# Side-chain swaps in a nanobody modelled against holo-[acyl-carrier-protein] synthase

The target is holo-[acyl-carrier-protein] synthase from unclassified Enterobacteriaceae: MKIIGIGIDIVEIKRIKKIFYKFKNRFAHKILSINEWNYYIKNNNKHNIYYLAKRFAIKESAVKALHTGFTNGIFFNQFELYSNKNGKPKLKFFNQALNIVNKMQYKNIHISLSDEKKYVCAIVIIEG

The starting binder is a 126-residue nanobody: EVQLQASGGGLVQAGGSLRLSCAASGRTSSIKLMAWFRQAPGKEREFVTAITWIGGVTSYTDSVKGRFTISRDNAKNTVYLEMNSLKPEDTAVYYCATATHASVYPIGSGGRRLYWGQGTQVTVSS

Computed backbone of the complex, before any changes:
């Protein structure tokens, strides 16, 4: 079992807040998948910044683990953070991100994230 | 640049416990993540668990969840692996590794790969 890639990201909540104040829902629409957007719109509450920060951090970590960054037709909205039936966080991929991931022929993707008052920390590990 | 010393392996009966340690020295200020991997006889090296240096975010392979716990002591530049309810299939050489960059490749330039320590043998008898 080989490690194909590891991505780590640490995101300052204050940075996400500043971007959100400047671009509001345009920022959210850019980084969220369709399903994440539908949830975001339905649940318009004061914790939207943490929701966005988590998705920003995990998607940054994902493209680092893929060795691509957000290049060559890969965008934030092609990744989706969801929970499976057991409440375990998972990533889903769409479009070009899905094409890249399928070409890797990975066996497992491990993800984890935590948030604090000031920061979100995320990790993505791709096994092949 | 970063050097890792793993210890705490040994022989234990099934159902038993062991605690592994991995101490880092050298340029430890650059550490972003510490991880444990293992290699069973005749198998490829596999991921076991990792912890981020800041935030303490952990990740575990499914086969060890609920039985293994990774923790860190940043002041001592050391990570620990508490292994409980050990099974014969946990028998392997356990390696610690560190990442000093936010994006790490398994093969690549020296600045973007994992740094590996020497392994410590864990043997679980039935």
């Amino acid at each position: 079992m080989k490690i194909i890639g590891i991505g780590i990201d640490i995101v300052e909540i204050k940075r996400i807040k500043k971007i959100f104040y400047k671009f509001k829902n345009r920022f959210a629409h850019k980084i969220l998948s369709i399903n994440e957007w539908n949830y975001y719109i339905k649940n318009n509450n004061k914790h939207n910044i943490y929701y966005l920060a988590k998705r920003f951090a995990i998607k940054e970590s994902a493209v680092k683990a893929l060795h691509t960054g957000f290049t060559n037709g890969i965008f934030f909205n092609q990744f989706e953070l969801y929970s499976n039936k057991n409440g375990k966080p998972k990533l889903k991929f769409f479009n070009q991100a899905l094409n890249i991931v399928n070409k890797m022929q990975y066996k497992n993707i491990h993800i984890s994230l935590s948030d604090e008052k000031k920061y979100v920390c995320a990790i993505v590990i791709i096994e092949g | 640049e970063v050097q890792l010393q793993a210890s705490g392996g040994g022989l234990v009966q099934a159902g038993g416990s062991l605690r592994l340690s991995c101490a880092a020295s050298g340029r430890t200020s650059s550490i972003k993540l510490m991880a444990w991997f293992r290699q069973a006889p005749g198998k490829e090296r596999e991921f076991v668990t990792a912890i981020t240096w800041i935030g303490g975010v952990t990740s575990y392979t499914d086969s060890v969840k609920g039985r293994f716990t990774i923790s860190r002591d940043n002041a001592k530049n050391t990570v620990y692996l508490e292994m409980n309810s050990l099974k014969p299939e946990d028998t392997a050489v356990y390696y610690c590794a560190t990442a000093t960059h936010a994006s790490v490749y398994p093969i690549g330039s020296g600045g973007r790969r994992l740094y590996w320590g020497q392994g410590t043998q864990v043997t679980v008898s039935s």

The site is largely β-strand. It includes the target's N-terminal stretch through Ile10, its strand residues from His110 to Ile125, and nearby Lys64 and His67. Numbering is sequential along each chain, with no antibody scheme applied.

All structures and binding effects described here are predicted, not measured. Each variant is compared with the working design, the best one up to that point.

## Leu33Val

Leu33Val in CDR1 ranks worse than the starting design. Leucine rests against the target's Ile8 and Ile123, and the shorter valine may not reach as well. The variant has no reliable pose in which to check this.

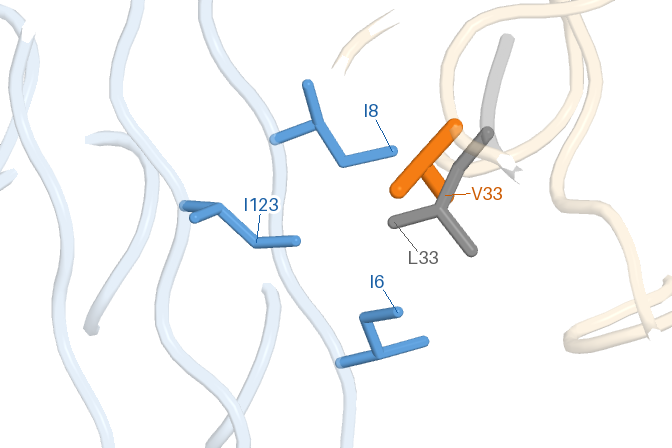
Leu33Val beside target Ile6, Ile8 and Ile123, with the old side chain gray, the new one orange and the target blue. The close-ups each come from a single predicted structure, whose polar contacts are dashed; the text counts only contacts that most of the models share.

## Ser103Asp

Ser103Asp in CDR3 underperforms in silico. Serine lies against target Lys64 and hydrogen-bonds to its backbone. Aspartate might seem a natural partner for lysine, but it cannot donate a hydrogen bond as a hydroxyl can. That explanation is tentative, since the variant's placement is uncertain.

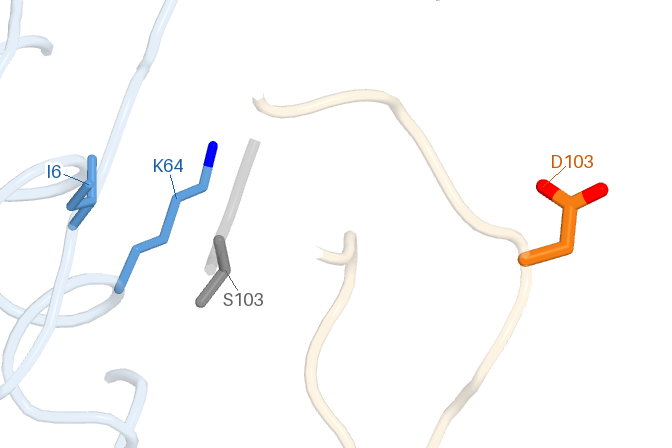
Ser103Asp overlaid on the earlier pose, near target Ile6 and Lys64.

## Pro106Phe

Pro106Phe in CDR3 is predicted to be damaging. Proline touches target Ile4, whereas the phenylalanine variant finds no dependable binding mode. The aromatic ring may be too large for this spot.

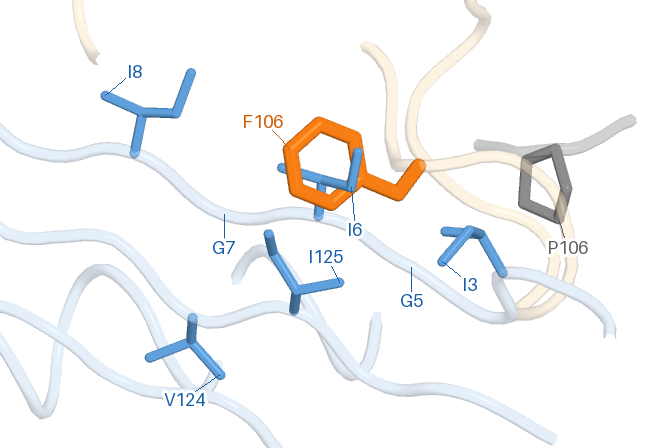
Pro106Phe overlaid on the earlier pose, near target Ile3, Gly5, Ile6 and Ile8.

## Val57Phe

With Val57Phe in CDR2, the nanobody is expected to be a weaker binder. Valine nestles against the target's Ser112, Leu113, Ser114 and Cys121. No convincing pose emerges with phenylalanine, which perhaps overfills the space.

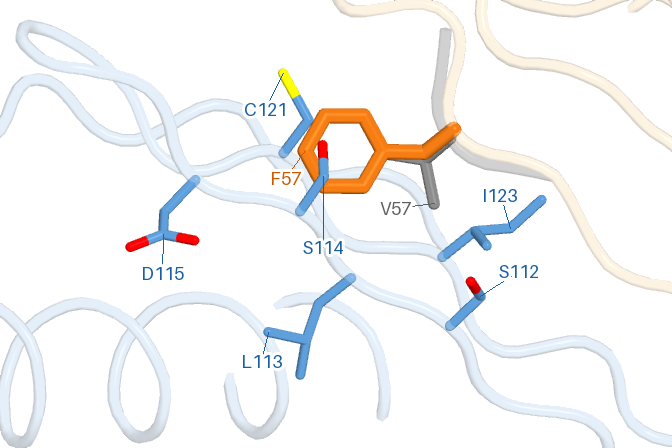
Val57Phe overlaid on the earlier pose, near target Ser112, Leu113, Ser114 and Cys121.

## Pro106Val

Pro106Val ranks better and becomes the working design. The pose shifts, and valine keeps proline's contact with target Ile4, adds Ile3 and forms a backbone-to-backbone hydrogen bond with Ile4. Unlike proline, valine has a backbone NH to donate. So does phenylalanine, which suggests that a compact, strand-favoring side chain matters too.

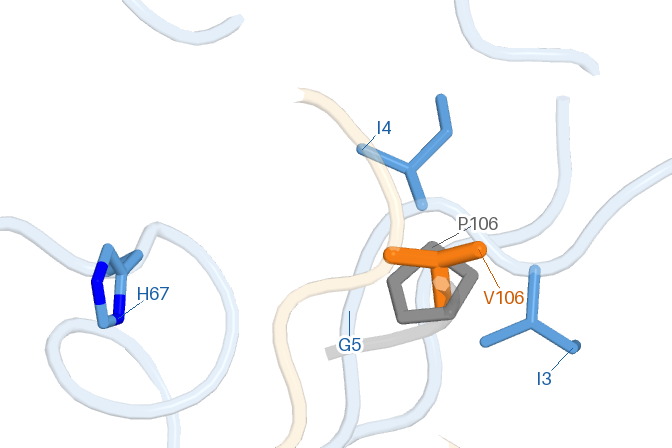
Pro106Val beside target Ile3, Ile4, Gly5 and His67.

## Ile54Thr and Val104Phe

Together, Ile54Thr and Val104Phe rank far worse. In the working design, CDR2's Ile54 touches target Ile10, while CDR3's Val104 packs against target Ile6 and pairs with its backbone. The variant cannot be placed with confidence. Lost hydrophobic surface at 54 or added bulk at 104 could be responsible, and the two cannot be separated here.

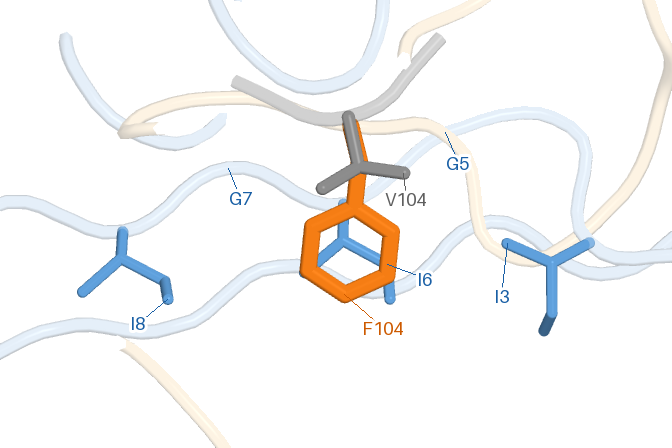
Val104Phe overlaid on the earlier pose, near target Ile3, Ile6, Gly7 and Ile8.

## Ser59Phe

Ser59Phe in CDR2 outperforms the working design in silico and is carried forward. Serine only grazes the target's His110, Ser112 and Ile125, whereas phenylalanine packs against Met1, His110 and Ile125, apparently filling unused space.

The binder's framework contacts change too. Glu46 and Phe47 gain hydrogen bonds to the backbone of target Met1, and Glu44 trades Met1 for a salt bridge with target Lys2. Binder Leu33 loses touch with target Ile123.

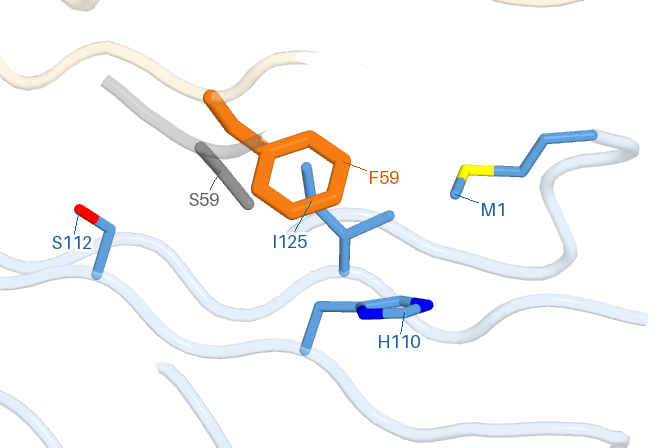
Ser59Phe beside target Met1, His110, Ser112 and Ile125.

## Thr52Leu and Val104Leu

The pair Thr52Leu and Val104Leu is predicted to be highly damaging. CDR2's Thr52 fits against the target's Ile8, Cys121 and Ile123, and Val104 makes backbone hydrogen bonds to target Ile6 and His67. The variant yields no trustworthy pose. Both swaps replace a β-branched residue with a longer one, so either could disturb the fit.

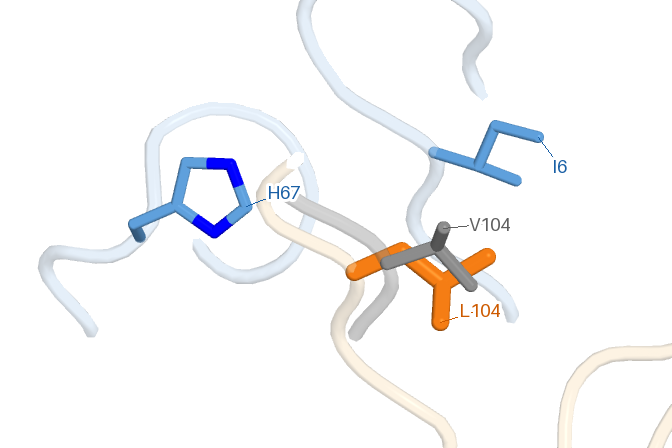
Val104Leu beside target Ile6 and His67.

## Phe59Gly

Phe59Gly is expected to give a much weaker binder. Glycine keeps none of the ring's contacts with target Met1, His110 and Ile125, and the hydrogen bonds from binder Glu46 and Phe47 to Met1 disappear. A new contact between binder Val57 and target Ile123 does not compensate.

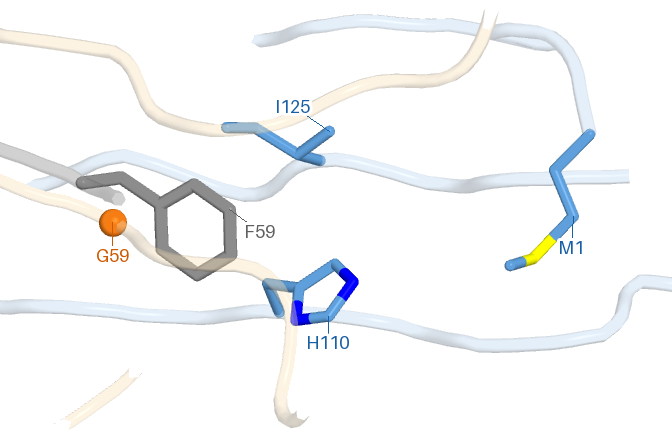
Phe59Gly beside target Met1, His110 and Ile125.

## Tyr105Lys and Gly108Asp

Tyr105Lys with Gly108Asp, both in CDR3, is predicted to be advantageous, and both swaps are kept. Lysine still lies against target His67, though without the backbone hydrogen bond that tyrosine makes. Position 108 has no lasting target contact before or after. These contacts do not explain the gain, and neither swap can be credited alone.

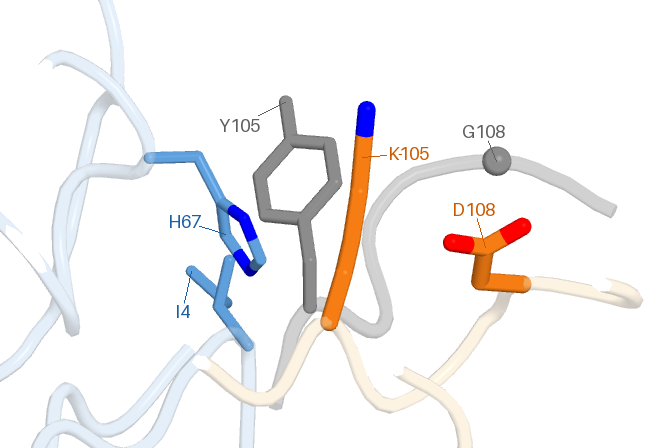
Tyr105Lys and Gly108Asp with target Ile4 and His67.

## Ile107Gly

Ile107Gly in CDR3 ranks better and joins the working design. Neither residue contacts the target consistently, and the salt bridge from binder Glu44 to target Lys2 is lost. Glycine may let the loop turn more easily, but the contacts offer no explanation.

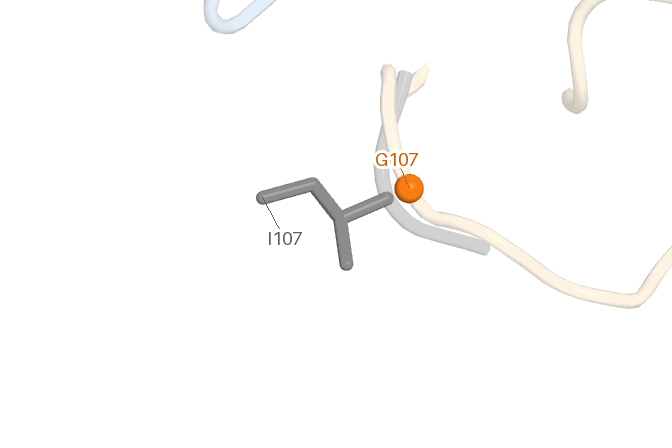
Ile107Gly, with no target residue close enough to draw.

## Phe59Ala

Phe59Ala underperforms in silico. Alanine gives up the ring's packing and only brushes target Ser112 and Ile123, while binder Glu46 and Phe47 again let go of target Met1. New contacts elsewhere, including a salt bridge from binder Asp62 to target Lys88, do not make up the difference. Taken with serine and glycine, this suggests that position 59 needs a large side chain.

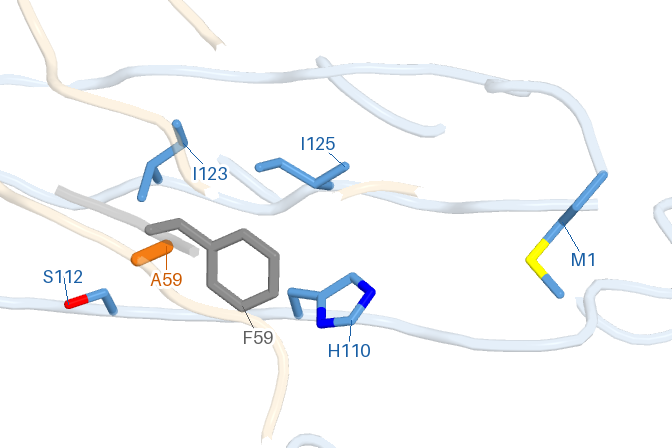
Phe59Ala beside target Met1, His110, Ser112, Ile123 and Ile125.

## Leu33Val on the current working design

This time Leu33Val is predicted to be tolerated, ranking about level, and leucine stays. Leucine now touches target Ile6 and Ile8, and valine keeps only Ile8. Meanwhile, binder Phe37 reaches target Ile3 and the salt bridge from binder Glu44 to target Lys2 returns. The same swap ranks worse in the starting design, so the intervening changes may have made the interface less reliant on this side chain.

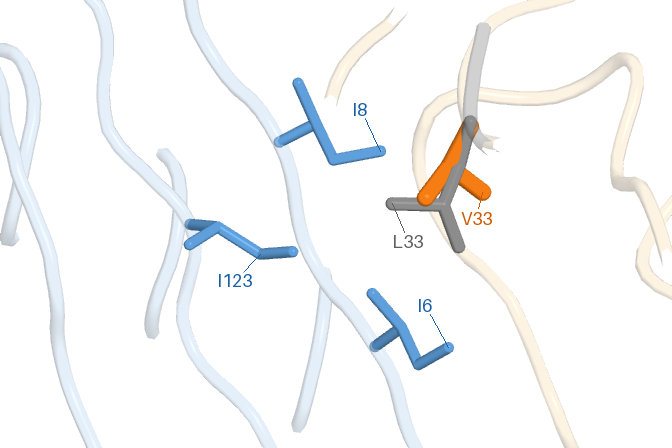
Leu33Val beside target Ile6, Ile8 and Ile123.

## Thr52Phe

Thr52Phe ranks far worse. The ring keeps threonine's contacts with target Ile8 and Cys121 but exchanges Ile123 for Ile10. Binder Val57 loses target Leu113, and the hydrogen bonds from binder Glu46 and Phe47 to target Met1 break. Extra bulk here probably pushes the nanobody out of its close fit.

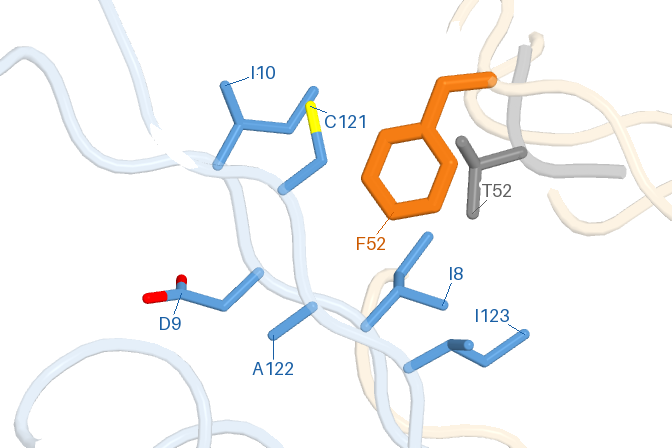
Thr52Phe beside target Ile8, Ile10, Cys121 and Ile123.

## Val104Ile

Val104Ile leaves the ranking essentially unchanged, so valine is retained. Isoleucine preserves the packing against target Ile6 and the backbone hydrogen bonds to Ile6 and His67. Its β-branched shape plausibly supports the same strand geometry.

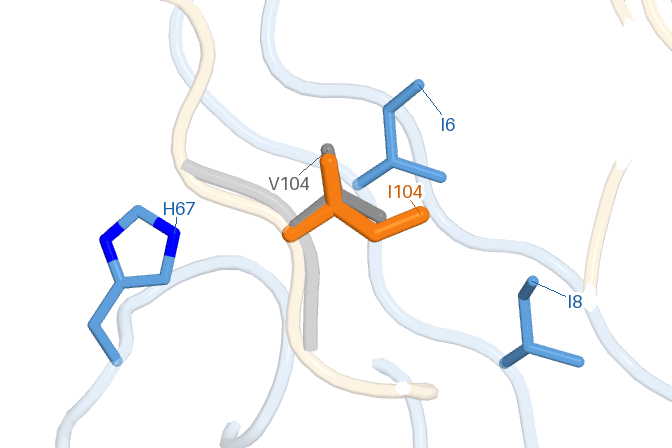
Val104Ile beside target Ile6, Ile8 and His67.

## Gly55Leu

Gly55Leu in CDR2 underperforms by a wide margin in silico. Glycine skims the target's Ser114, Glu116 and Cys121, while leucine packs against Cys121. The added contact may come at the price of crowding, or the loop may need a backbone shape that glycine adopts more readily.

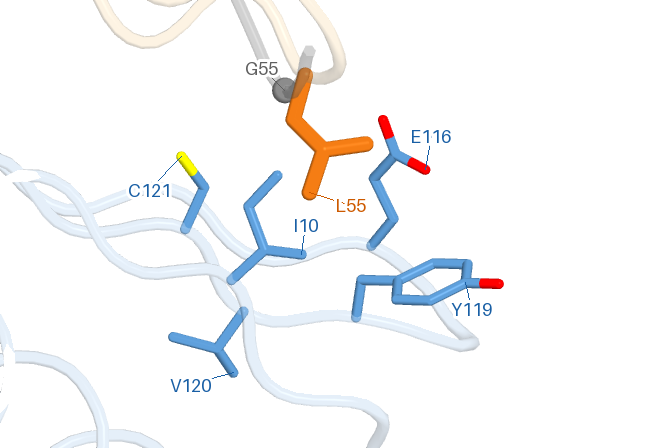
Gly55Leu beside target Ile10, Glu116, Tyr119 and Cys121.

## The resulting design

The best design overall carries Ser59Phe, Tyr105Lys, Pro106Val, Ile107Gly and Gly108Asp. It ranks far better than the start and has a confidently predicted interface.

Its sequence is: EVQLQASGGGLVQAGGSLRLSCAASGRTSSIKLMAWFRQAPGKEREFVTAITWIGGVTFYTDSVKGRFTISRDNAKNTVYLEMNSLKPEDTAVYYCATATHASVKVGDSGGRRLYWGQGTQVTVSS

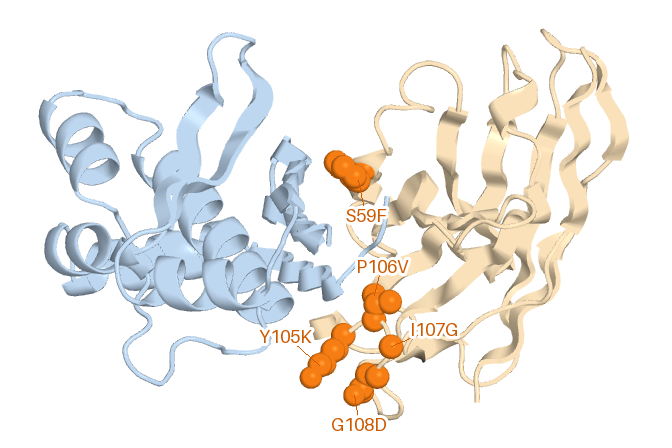
The final complex, with the target pale blue, the binder pale orange and the side chains that differ from the start as orange spheres.

## What this target wants from a binder

The predictions favor a CDR3 that pairs like a strand with the target's N-terminal segment, with binder Ala102, Val104 and Val106 bonding backbone to backbone with target Ile8, Ile6 and Ile4. Valine or isoleucine suits binder position 104, and valine is preferred to proline or phenylalanine at 106. Serine at 103, bonded to the backbone of target Lys64, fares better than aspartate. Glycine at 107 and the Lys105 and Asp108 pair are also favored, for unclear reasons.

In CDR2, the models favor a large hydrophobic side chain at 59, where phenylalanine covers target Met1, His110 and Ile125 and appears to help the framework hold Met1. Binder Thr52, Gly55 and Val57, all near target Cys121, are best kept compact. Hydrophobic Leu33 and Ile54 on the binder meet the target's isoleucines, although valine can serve at 33 in the final design. The changes to avoid, on these predictions, are added bulk at 52, 55 or 57, an aromatic ring at 106, and a small residue at 59.